The starting design was a 93-residue minibinder of three helices, set against a TdeIII family type II restriction endonuclease from Archaea.

Target sequence: MKPETRDELKKVLLSFVKGIIEVPYSIEELKKAYPFHSLLFPDEAIKTFKKQRAIVTKMGKKLIPQLAEIIAKDQYGMVHQDYKIAGRLDVAKINAIDRIVNELRMGKRSPDHQKEIQEILSKSSARTREVRVIADLFVGDFKQGPLFLEIKSPLPNLDVCAESKKKMLLFQALFMNKNPQAFLGLYYNPYFPNEYNHSFTKRIMDLKREVLIGEEMWNMLGGKGTYDELLNVVEEVRNTLRQK

Starting binder sequence: GRRRRDDEREMMDLIEDVFYMAEGLLFQYADYMDPAEMRELLKFVSDGLREFFEIFDESGGEDMEELIRAMRRFMRRLIRKLRRVRERRERRR

Predicted complex (target, then binder):
Amino acid sequence: MKPETRDELKKVLLSFVKGIIEVPYSIEELKKAYPFHSLLFPDEAIKTFKKQRAIVTKMGKKLIPQLAEIIAKDQYGMVHQDYKIAGRLDVAKINAIDRIVNELRMGKRSPDHQKEIQEILSKSSARTREVRVIADLFVGDFKQGPLFLEIKSPLPNLDVCAESKKKMLLFQALFMNKNPQAFLGLYYNPYFPNEYNHSFTKRIMDLKREVLIGEEMWNMLGGKGTYDELLNVVEEVRNTLRQK
Amino acid sequence: GRRRRDDEREMMDLIEDVFYMAEGLLFQYADYMDPAEMRELLKFVSDGLREFFEIFDESGGEDMEELIRAMRRFMRRLIRKLRRVRERRERRR
């Protein structure tokens, strides 16, 4: 990792931490807002709940995509967040994508990346339709072909998984002649130190071929050892904040 | 149909909420923990998540009572562990 990349990561992390200002709600206000959680769980758990949800949301929507872009730019020249893609697809391919996603949601098929791509690419029709999608991160000069990364927190519900899967299959179809690579990037493993094991992700995604988890995502973007260097940068930022 | 999907969504939202509660607690107590203590508590949270999804999968999303019992037991144990870690750190002073 280049020194200027480390400095940019530090800057973004510091800005994110300084930008998080939250006035805590009283326990009484939280109990009124969340009466059923209040019946089930201790007050100490309820007090932390709303703050944590807000932080995780801001991380996934702002911080993590920024860090991922900075890290990818250390290795690659064609890196863009929120990359807009438009193109025409055979209606038969669009229908195959929708059918595959619906069958996965319903449990009528198991995820299999290679079989899904083969099924989509085998469909052809004279009628076409314009498709518009956005990749959370695009790396155009990635190794074997362009990279399309969906960045999510690691416990997606079934709807979130299915929407990401549909986008990934659309990237594969739109760029079929360029050896596209599409992944769901889950920026940490909530099961650490155990192996990742989330049932909705497993129902929809081919974990081996379509999902990058924690260290895997960061090291794919920046090369071997990138996650360890990112952790060192985080520690440096934490020490800076503590000395104040 | 719709009732079954609503029940599944409701159970998933609850699991996610409990996970946010657990993460919030870990962050609140982070300064009392050395790396070994943090790793132990992360494993405890991971084991809890696995149990919640096992209950979810085994019941087809229909056994809300068993899930709630598991979550309440998990949360009480987590808070007890965190309080003990804080007490140990404060006694070293």

All structures and binding effects here were predicted by computer, not measured. Binder helix 1 lay across the target's H37, F41, F49 and Q52, helix 2 followed the target loop around Y191, and helix 3 rested on target L40 to P42. Each mutant was made from the best design up to that point, called the template, and compared with it.

## Mutant 1: R50L and R72Q

Binder R50, in helix 2, only grazed target Y191, N194 and N197. R72, in helix 3, hydrogen-bonded to the backbone of target L40 and packed against L40 and F41. When R50L and R72Q were made, the binder was predicted to bind better, and it became the template.

L50 settled against target Y191 and N197, while Q72 kept the backbone bond and the F41 contact. Leucine may have suited the tyrosine ring better than a flexible, charged arginine, although either replacement could have supplied the gain.

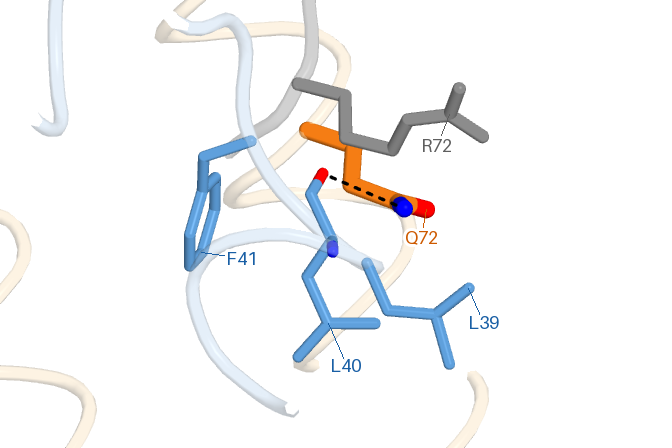
R72Q beside target L39, L40 and F41, with the old side chain gray, the new one orange and target residues blue. Throughout, dashed lines are the polar contacts of just the one model drawn; the text follows the consensus of the predictions, so the two can differ.

## Mutant 2: Y29F and R39P

Binder Y29, in helix 1, packed against and hydrogen-bonded to target E44, and R39, in helix 2, leaned on target P193. Introduced together, Y29F and R39P were a large setback for predicted binding and were discarded.

No reliable pose emerged. Phenylalanine lacks tyrosine's hydrogen-bonding hydroxyl, and proline can disrupt a helix, so both were plausible causes.

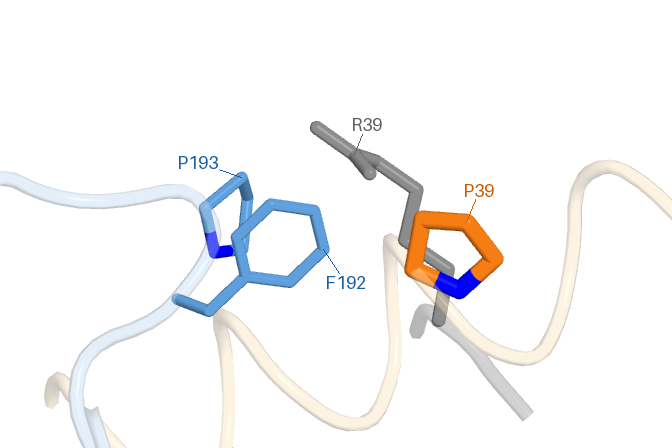
R39P with target F192 and P193.

## Mutant 3: M21D and I79T

Binder M21, in helix 1, nestled among target H37, F41, A45 and F49, while I79, in helix 3, touched target P42. Against the template, the M21D/I79T mutant was probably a far weaker binder, and it was dropped.

It could not be placed with confidence. Both replacements put polar groups on a largely nonpolar surface, and stripping water from a charged aspartate would presumably have been especially costly.

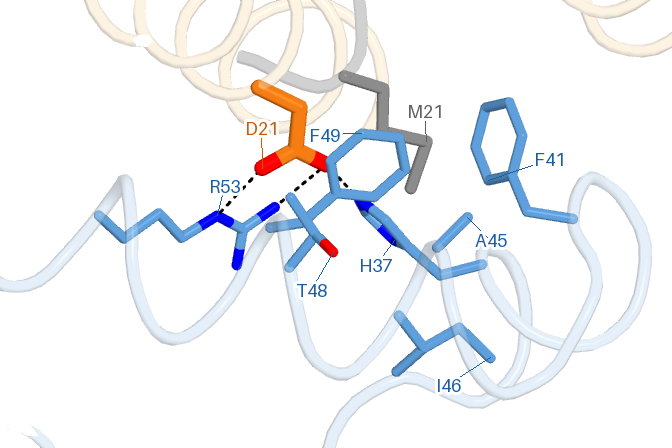
M21D with target H37, F41, A45, F49 and their neighbours.

## Mutant 4: D57E

Binder D57, in helix 2, hydrogen-bonded to target S199. For D57E, the prediction was binding about on par with the template, which stayed in place.

E57 kept the bond and added some packing against the same serine. The site apparently accepted a carboxylate at either length.

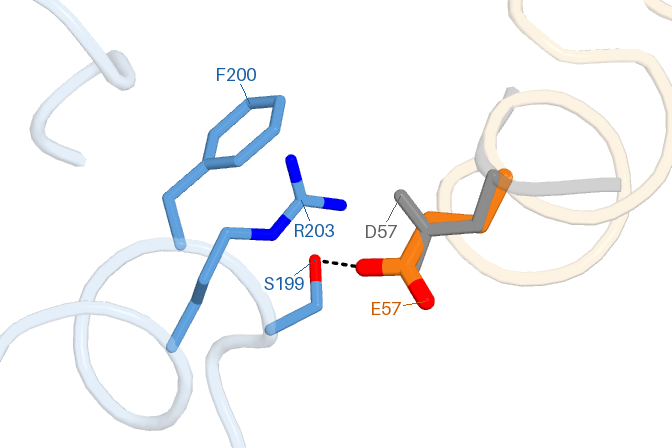
D57E with target S199, F200 and R203.

## Mutant 5: K43W and L49V

In helix 2, binder K43 lay against target P193 and L49 against target Y191. K43W with L49V yielded a binder expected to grip far less firmly, and neither was kept.

With no dependable pose, the cause remained uncertain. Tryptophan may have crowded the target loop, or valine, shorter and less suited to helices than leucine, may have weakened the packing.

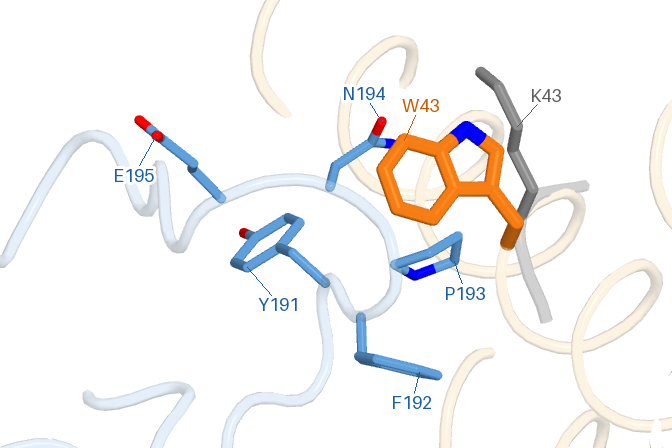
K43W, laid onto the earlier design's pose, with target Y191 to E195.

## Mutant 6: R69K

Binder R69, in helix 3, had no lasting contact with the target. With R69K made, the binder was predicted to bind about equally well, and the template was unchanged.

K69 made no steady contact either, as befitted an exchange of positive side chains away from the interface.

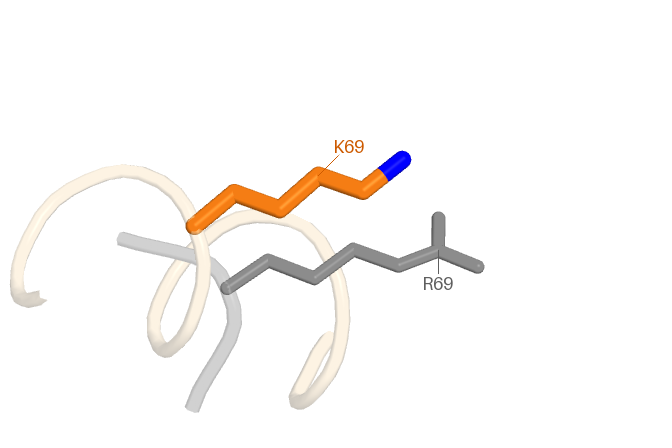
R69K, with no target residue near enough to be drawn.

## Mutant 7: M21Y, L42V and S46Y

Binder M21 occupied the patch formed by target H37, F41, A45 and F49. In helix 2, L42 touched target F192, and S46 hydrogen-bonded to target N194 and the backbone of Y191. Once introduced, M21Y, L42V and S46Y were a severe setback for modelled binding and were rejected.

No convincing pose was found. Two bulky rings had entered closely fitted sites, which suggested crowding, though no single replacement could be blamed.

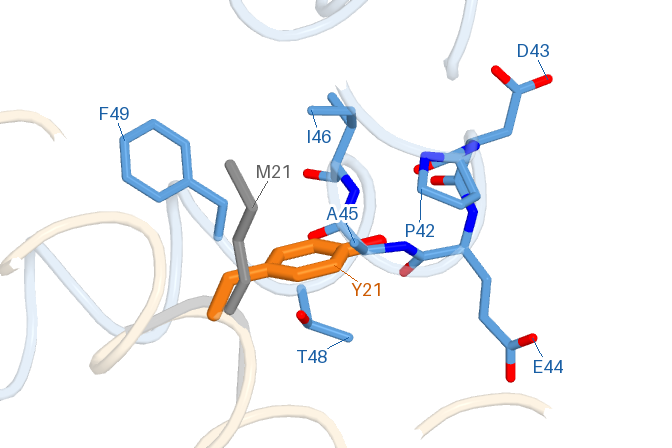
M21Y, laid onto the earlier design's pose, with target P42 to I46, T48 and F49.

## Mutant 8: V18T and L25V

In helix 1, binder V18 packed against target F41, and L25 against target E44 and A45. Relative to the template, the V18T/L25V mutant was probably the weaker binder, so it was set aside.

T18 still met target F41, but brought a hydroxyl to a nonpolar contact. V25 retained target A45 and made a backbone hydrogen bond to T48, yet no longer reached E44. Binder F27 also lost target Q52. Poorer nonpolar packing was a likely explanation.

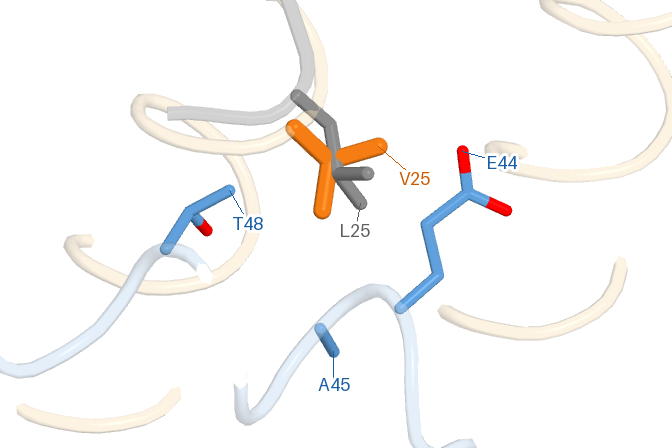
L25V with target E44, A45 and T48.

## Mutant 9: E16R and E23Q

In helix 1, binder E16 had no steady partner, whereas E23 hydrogen-bonded to target Q52 and Y188. For E16R with E23Q, the forecast was tighter binding, and this mutant became the template.

R16 reached the backbone of target L155 with a hydrogen bond, and binder M12 and L49 gained packing on that leucine. Q23 kept its bond to target Q52 but not to Y188. Arginine's reach may have helped, as may an amide that is cheaper to bury than a carboxylate.

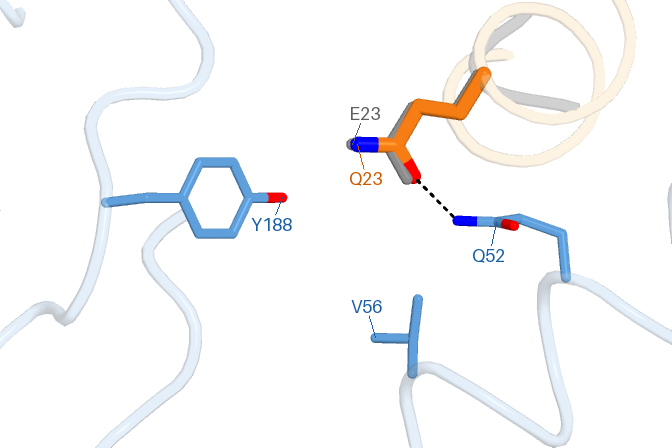
E23Q with target Q52, V56 and Y188.

## Mutant 10: M12Q

Binder M12, in helix 1, packed against target L155, N157, H198 and F200. M12Q gave a binder predicted to hold the target more firmly, and it was carried forward.

Q12 stayed against target N157 and F200 and hydrogen-bonded to the backbone of L158. Binder D13 gained a bond to target N157, although R16 lost its bond to target L155. Glutamine probably suited this partly polar site because it offered methionine's approximate size with a hydrogen-bonding tip.

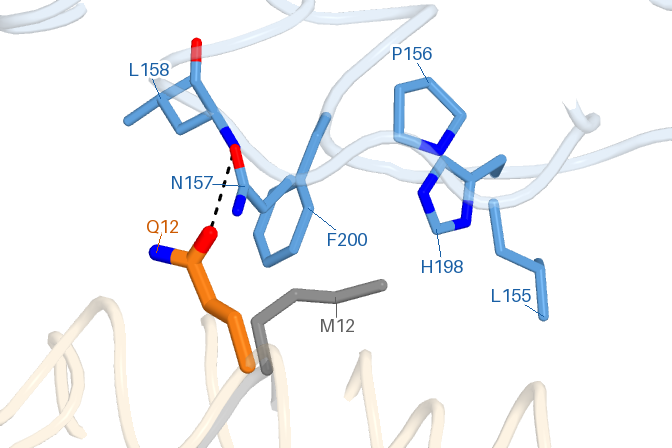
M12Q with target L155 to L158, H198 and F200.

## Mutant 11: D17E, Y29F and D57R

Binder D17, in helix 1, hydrogen-bonded to target H37 and packed against H37 and F49. Y29 bonded to target E44, and D57 to target S199, with a salt bridge to R203. When D17E, Y29F and D57R were made, predicted binding was far worse, and the template stood.

E17 kept the histidine bond and formed a salt bridge with target R53. F29, however, scarcely reached target E44, and R57 lost its partners, plausibly repelled by target R203. Both mutants carrying Y29F had fared badly, which cast suspicion on it without isolating it.

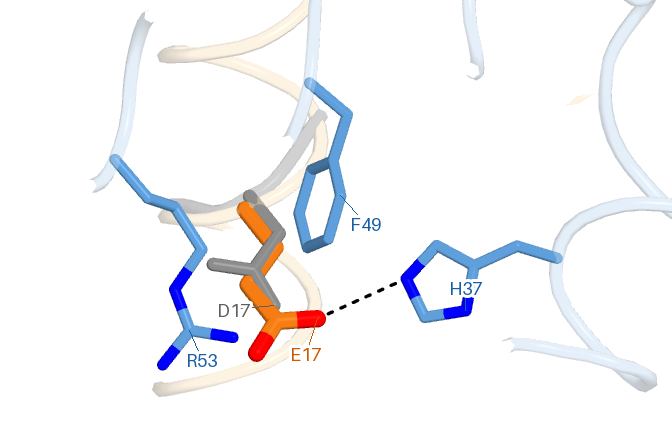
D17E with target H37, F49 and R53.

## Mutant 12: L14Y and Y20D

In helix 1, binder L14 touched target H37, and Y20 spread over target F49, Q52, R53 and V56. Brought into the template, L14Y and Y20D were a setback for computed binding and were not retained.

Y14 still met target H37. D20 kept target F49 and formed a salt bridge with R53, but gave up Q52 and V56. The ion pair may have been poor compensation for the broad coverage of a ring.

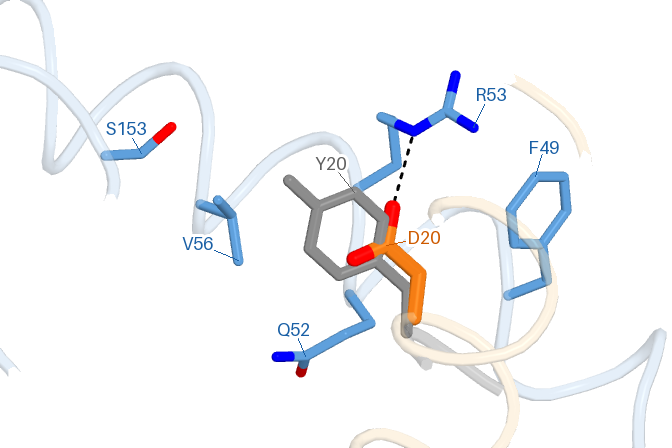
Y20D with target F49, Q52, R53, V56 and S153.

## Mutant 13: F53T and M71A

Binder F53, in helix 2, packed against target H198 and F200, and M71, in helix 3, against target F41. Beside the template, the F53T/M71A mutant was probably the stronger binder, and it took over as template.

T53 hydrogen-bonded to target Y191 and touched N197, while A71 still met target F41. Binder E8 gained target F200 and a salt bridge to R203, although Q12 and D13 lost their contacts around target N157. The smaller side chains may have let the helices settle differently, but their contributions were not separated.

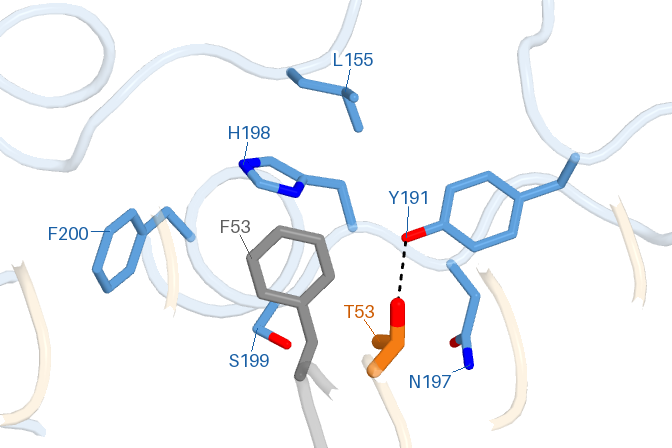
F53T with target L155, Y191 and N197 to F200.

## Mutant 14: D17K and I68V

Binder D17 bonded to target H37 and packed against H37 and F49, whereas I68, in helix 3, merely brushed target L40. For D17K with I68V, the prediction was looser binding, and the template remained.

Neither new residue held a steady contact, and binder M21 lost target H37. Lysine seemed the likelier cause, since it forfeited the hydrogen bond and brought positive charge near target R53.

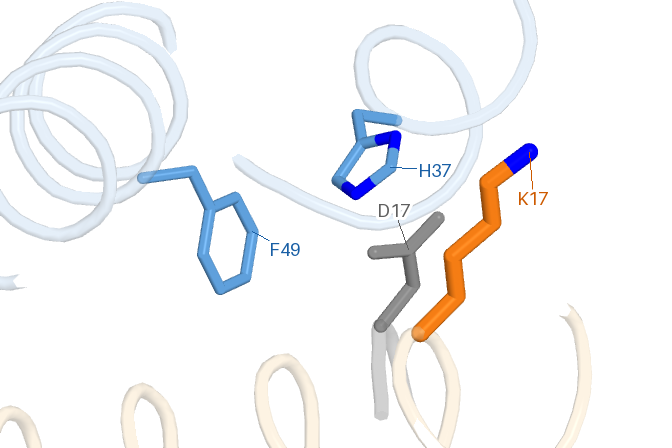
D17K with target H37 and F49.

## Mutant 15: R5E, L42T and S46G

Binder R5, in helix 1, sat near the similarly charged target R105. L42 only skimmed target F192, and S46 hydrogen-bonded to target N194 and the backbone of Y191 and F192. R5E, L42T and S46G produced a binder expected to grip more firmly, which became the template.

E5 formed a salt bridge with target R105 and packed against L158, though it lay near the negative D159. T42 and G46 touched the target loop only lightly. Turning repulsion into attraction was a plausible source of the gain, but was not tested alone. The serine's hydrogen bonds were evidently dispensable in this combination.

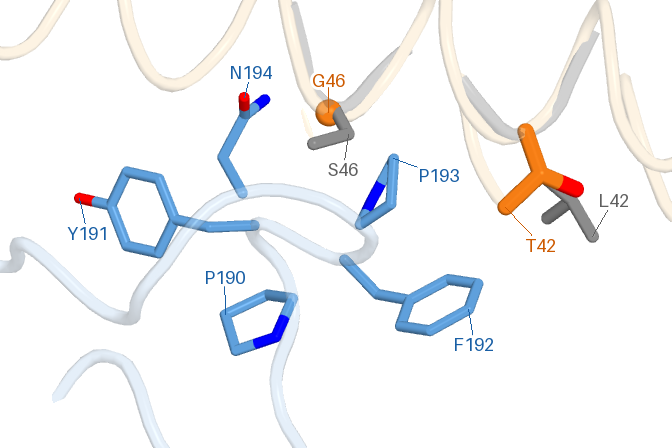
S46G and L42T with target P190 to N194.

## Mutant 16: L14N and F56A

Binder L14 now packed against target F41, and F56, in helix 2, against target S199 and F200. With L14N and F56A made, the binder was predicted to bind worse, and both were discarded.

Neither N14 nor A56 kept a steady contact. Each replacement removed nonpolar cover from a target phenylalanine, which probably explained the loss.

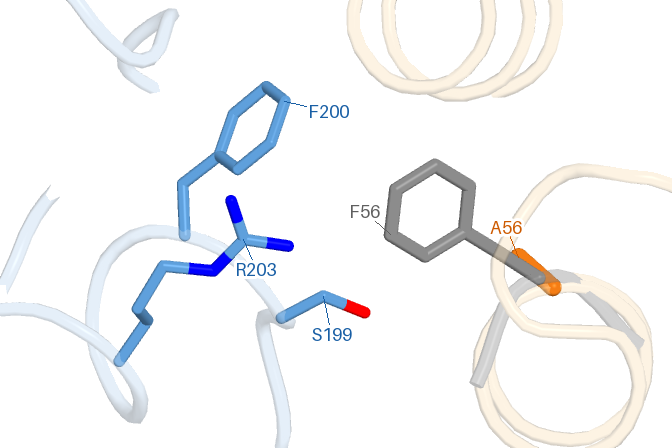
F56A with target S199, F200 and R203.

## Mutant 17: R9I

Binder R9, in helix 1, formed a salt bridge with target D159 but lay close to the positive R105. Introduced alone, R9I was a roughly neutral change for predicted binding and was not adopted.

I9 packed against target L158 and F200. New packing and relief from repulsion apparently balanced the lost salt bridge.

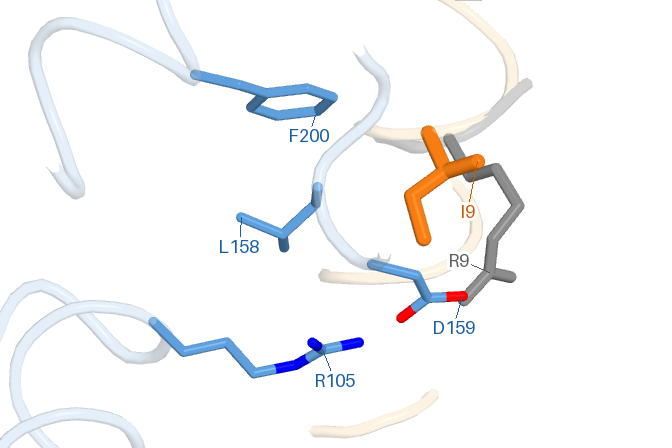
R9I with target R105, L158, D159 and F200.

## Mutant 18: R9I and F56Y

Binder R9 again started between target D159 and R105, and F56 against target S199 and F200. Compared with the template, the R9I/F56Y mutant was probably about as good a binder, so the template was retained.

I9 packed as before. Y56 kept target S199 and exchanged the F200 contact for a hydrogen bond to R203. Since R9I alone had been neutral, this exchange also appeared to be about even.

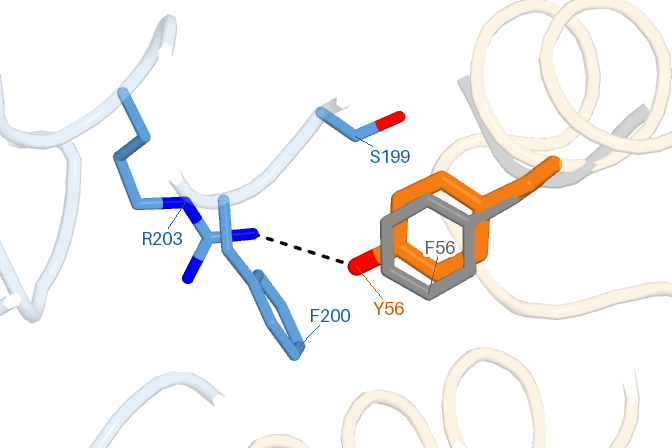
F56Y with target S199, F200 and R203.

## The final design

The best design was mutant 15, carrying R5E, M12Q, E16R, E23Q, L42T, S46G, R50L, F53T, M71A and R72Q. It had a confidently modelled interface and was predicted to bind far better than the starting design.

Final binder sequence: GRRREDDEREMQDLIRDVFYMAQGLLFQYADYMDPAEMRELTKFVGDGLLEFTEIFDESGGEDMEELIRAAQRFMRRLIRKLRRVRERRERRR

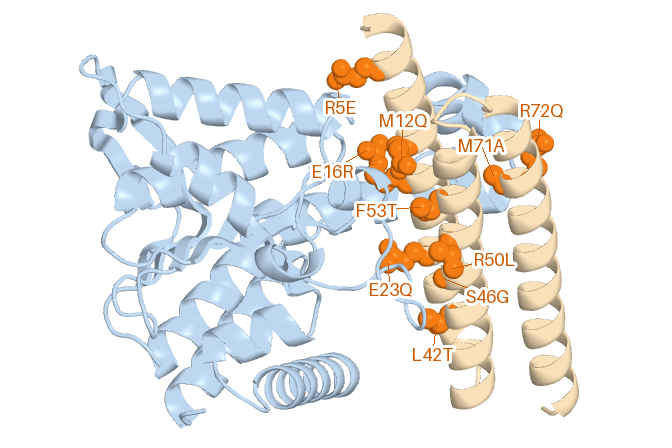
The final complex, with the target pale blue, the binder pale orange and side chains that differ from the start as orange spheres.

## What the target wanted

The predictions favored a nonpolar centre on helix 1: binder L14, V18, M21 and L25 over the target surface around F41 and A45, and Y20 across target F49, R53 and V56. Binder F19, never replaced, joined L49 against target L155 and P190. On helix 2, the favored design placed L50 and a small, polar T53 against target Y191, with an aromatic residue at 56 beside target S199.

Around this centre, the predictions favored matched polar partners: binder E5 for target R105, D17 for target H37, Q23 for target Q52, Y29 for target E44, and either acid at 57 for target S199. Glutamine at 12, beside target F200, was the only replacement shown to improve predicted binding on its own. Binder positions 9 and 69 tolerated the alternatives tried.

The predictions disfavored mutants with aspartate at binder 20 or 21, positive charge at 17 or 57, bulky rings at 21, 43 or 46, proline at 39, no hydroxyl at 29, or trimmed or more polar side chains at 14, 18, 25, 49 and 56. Each of these came with other replacements, so the warnings applied more securely to the combinations than to any one residue.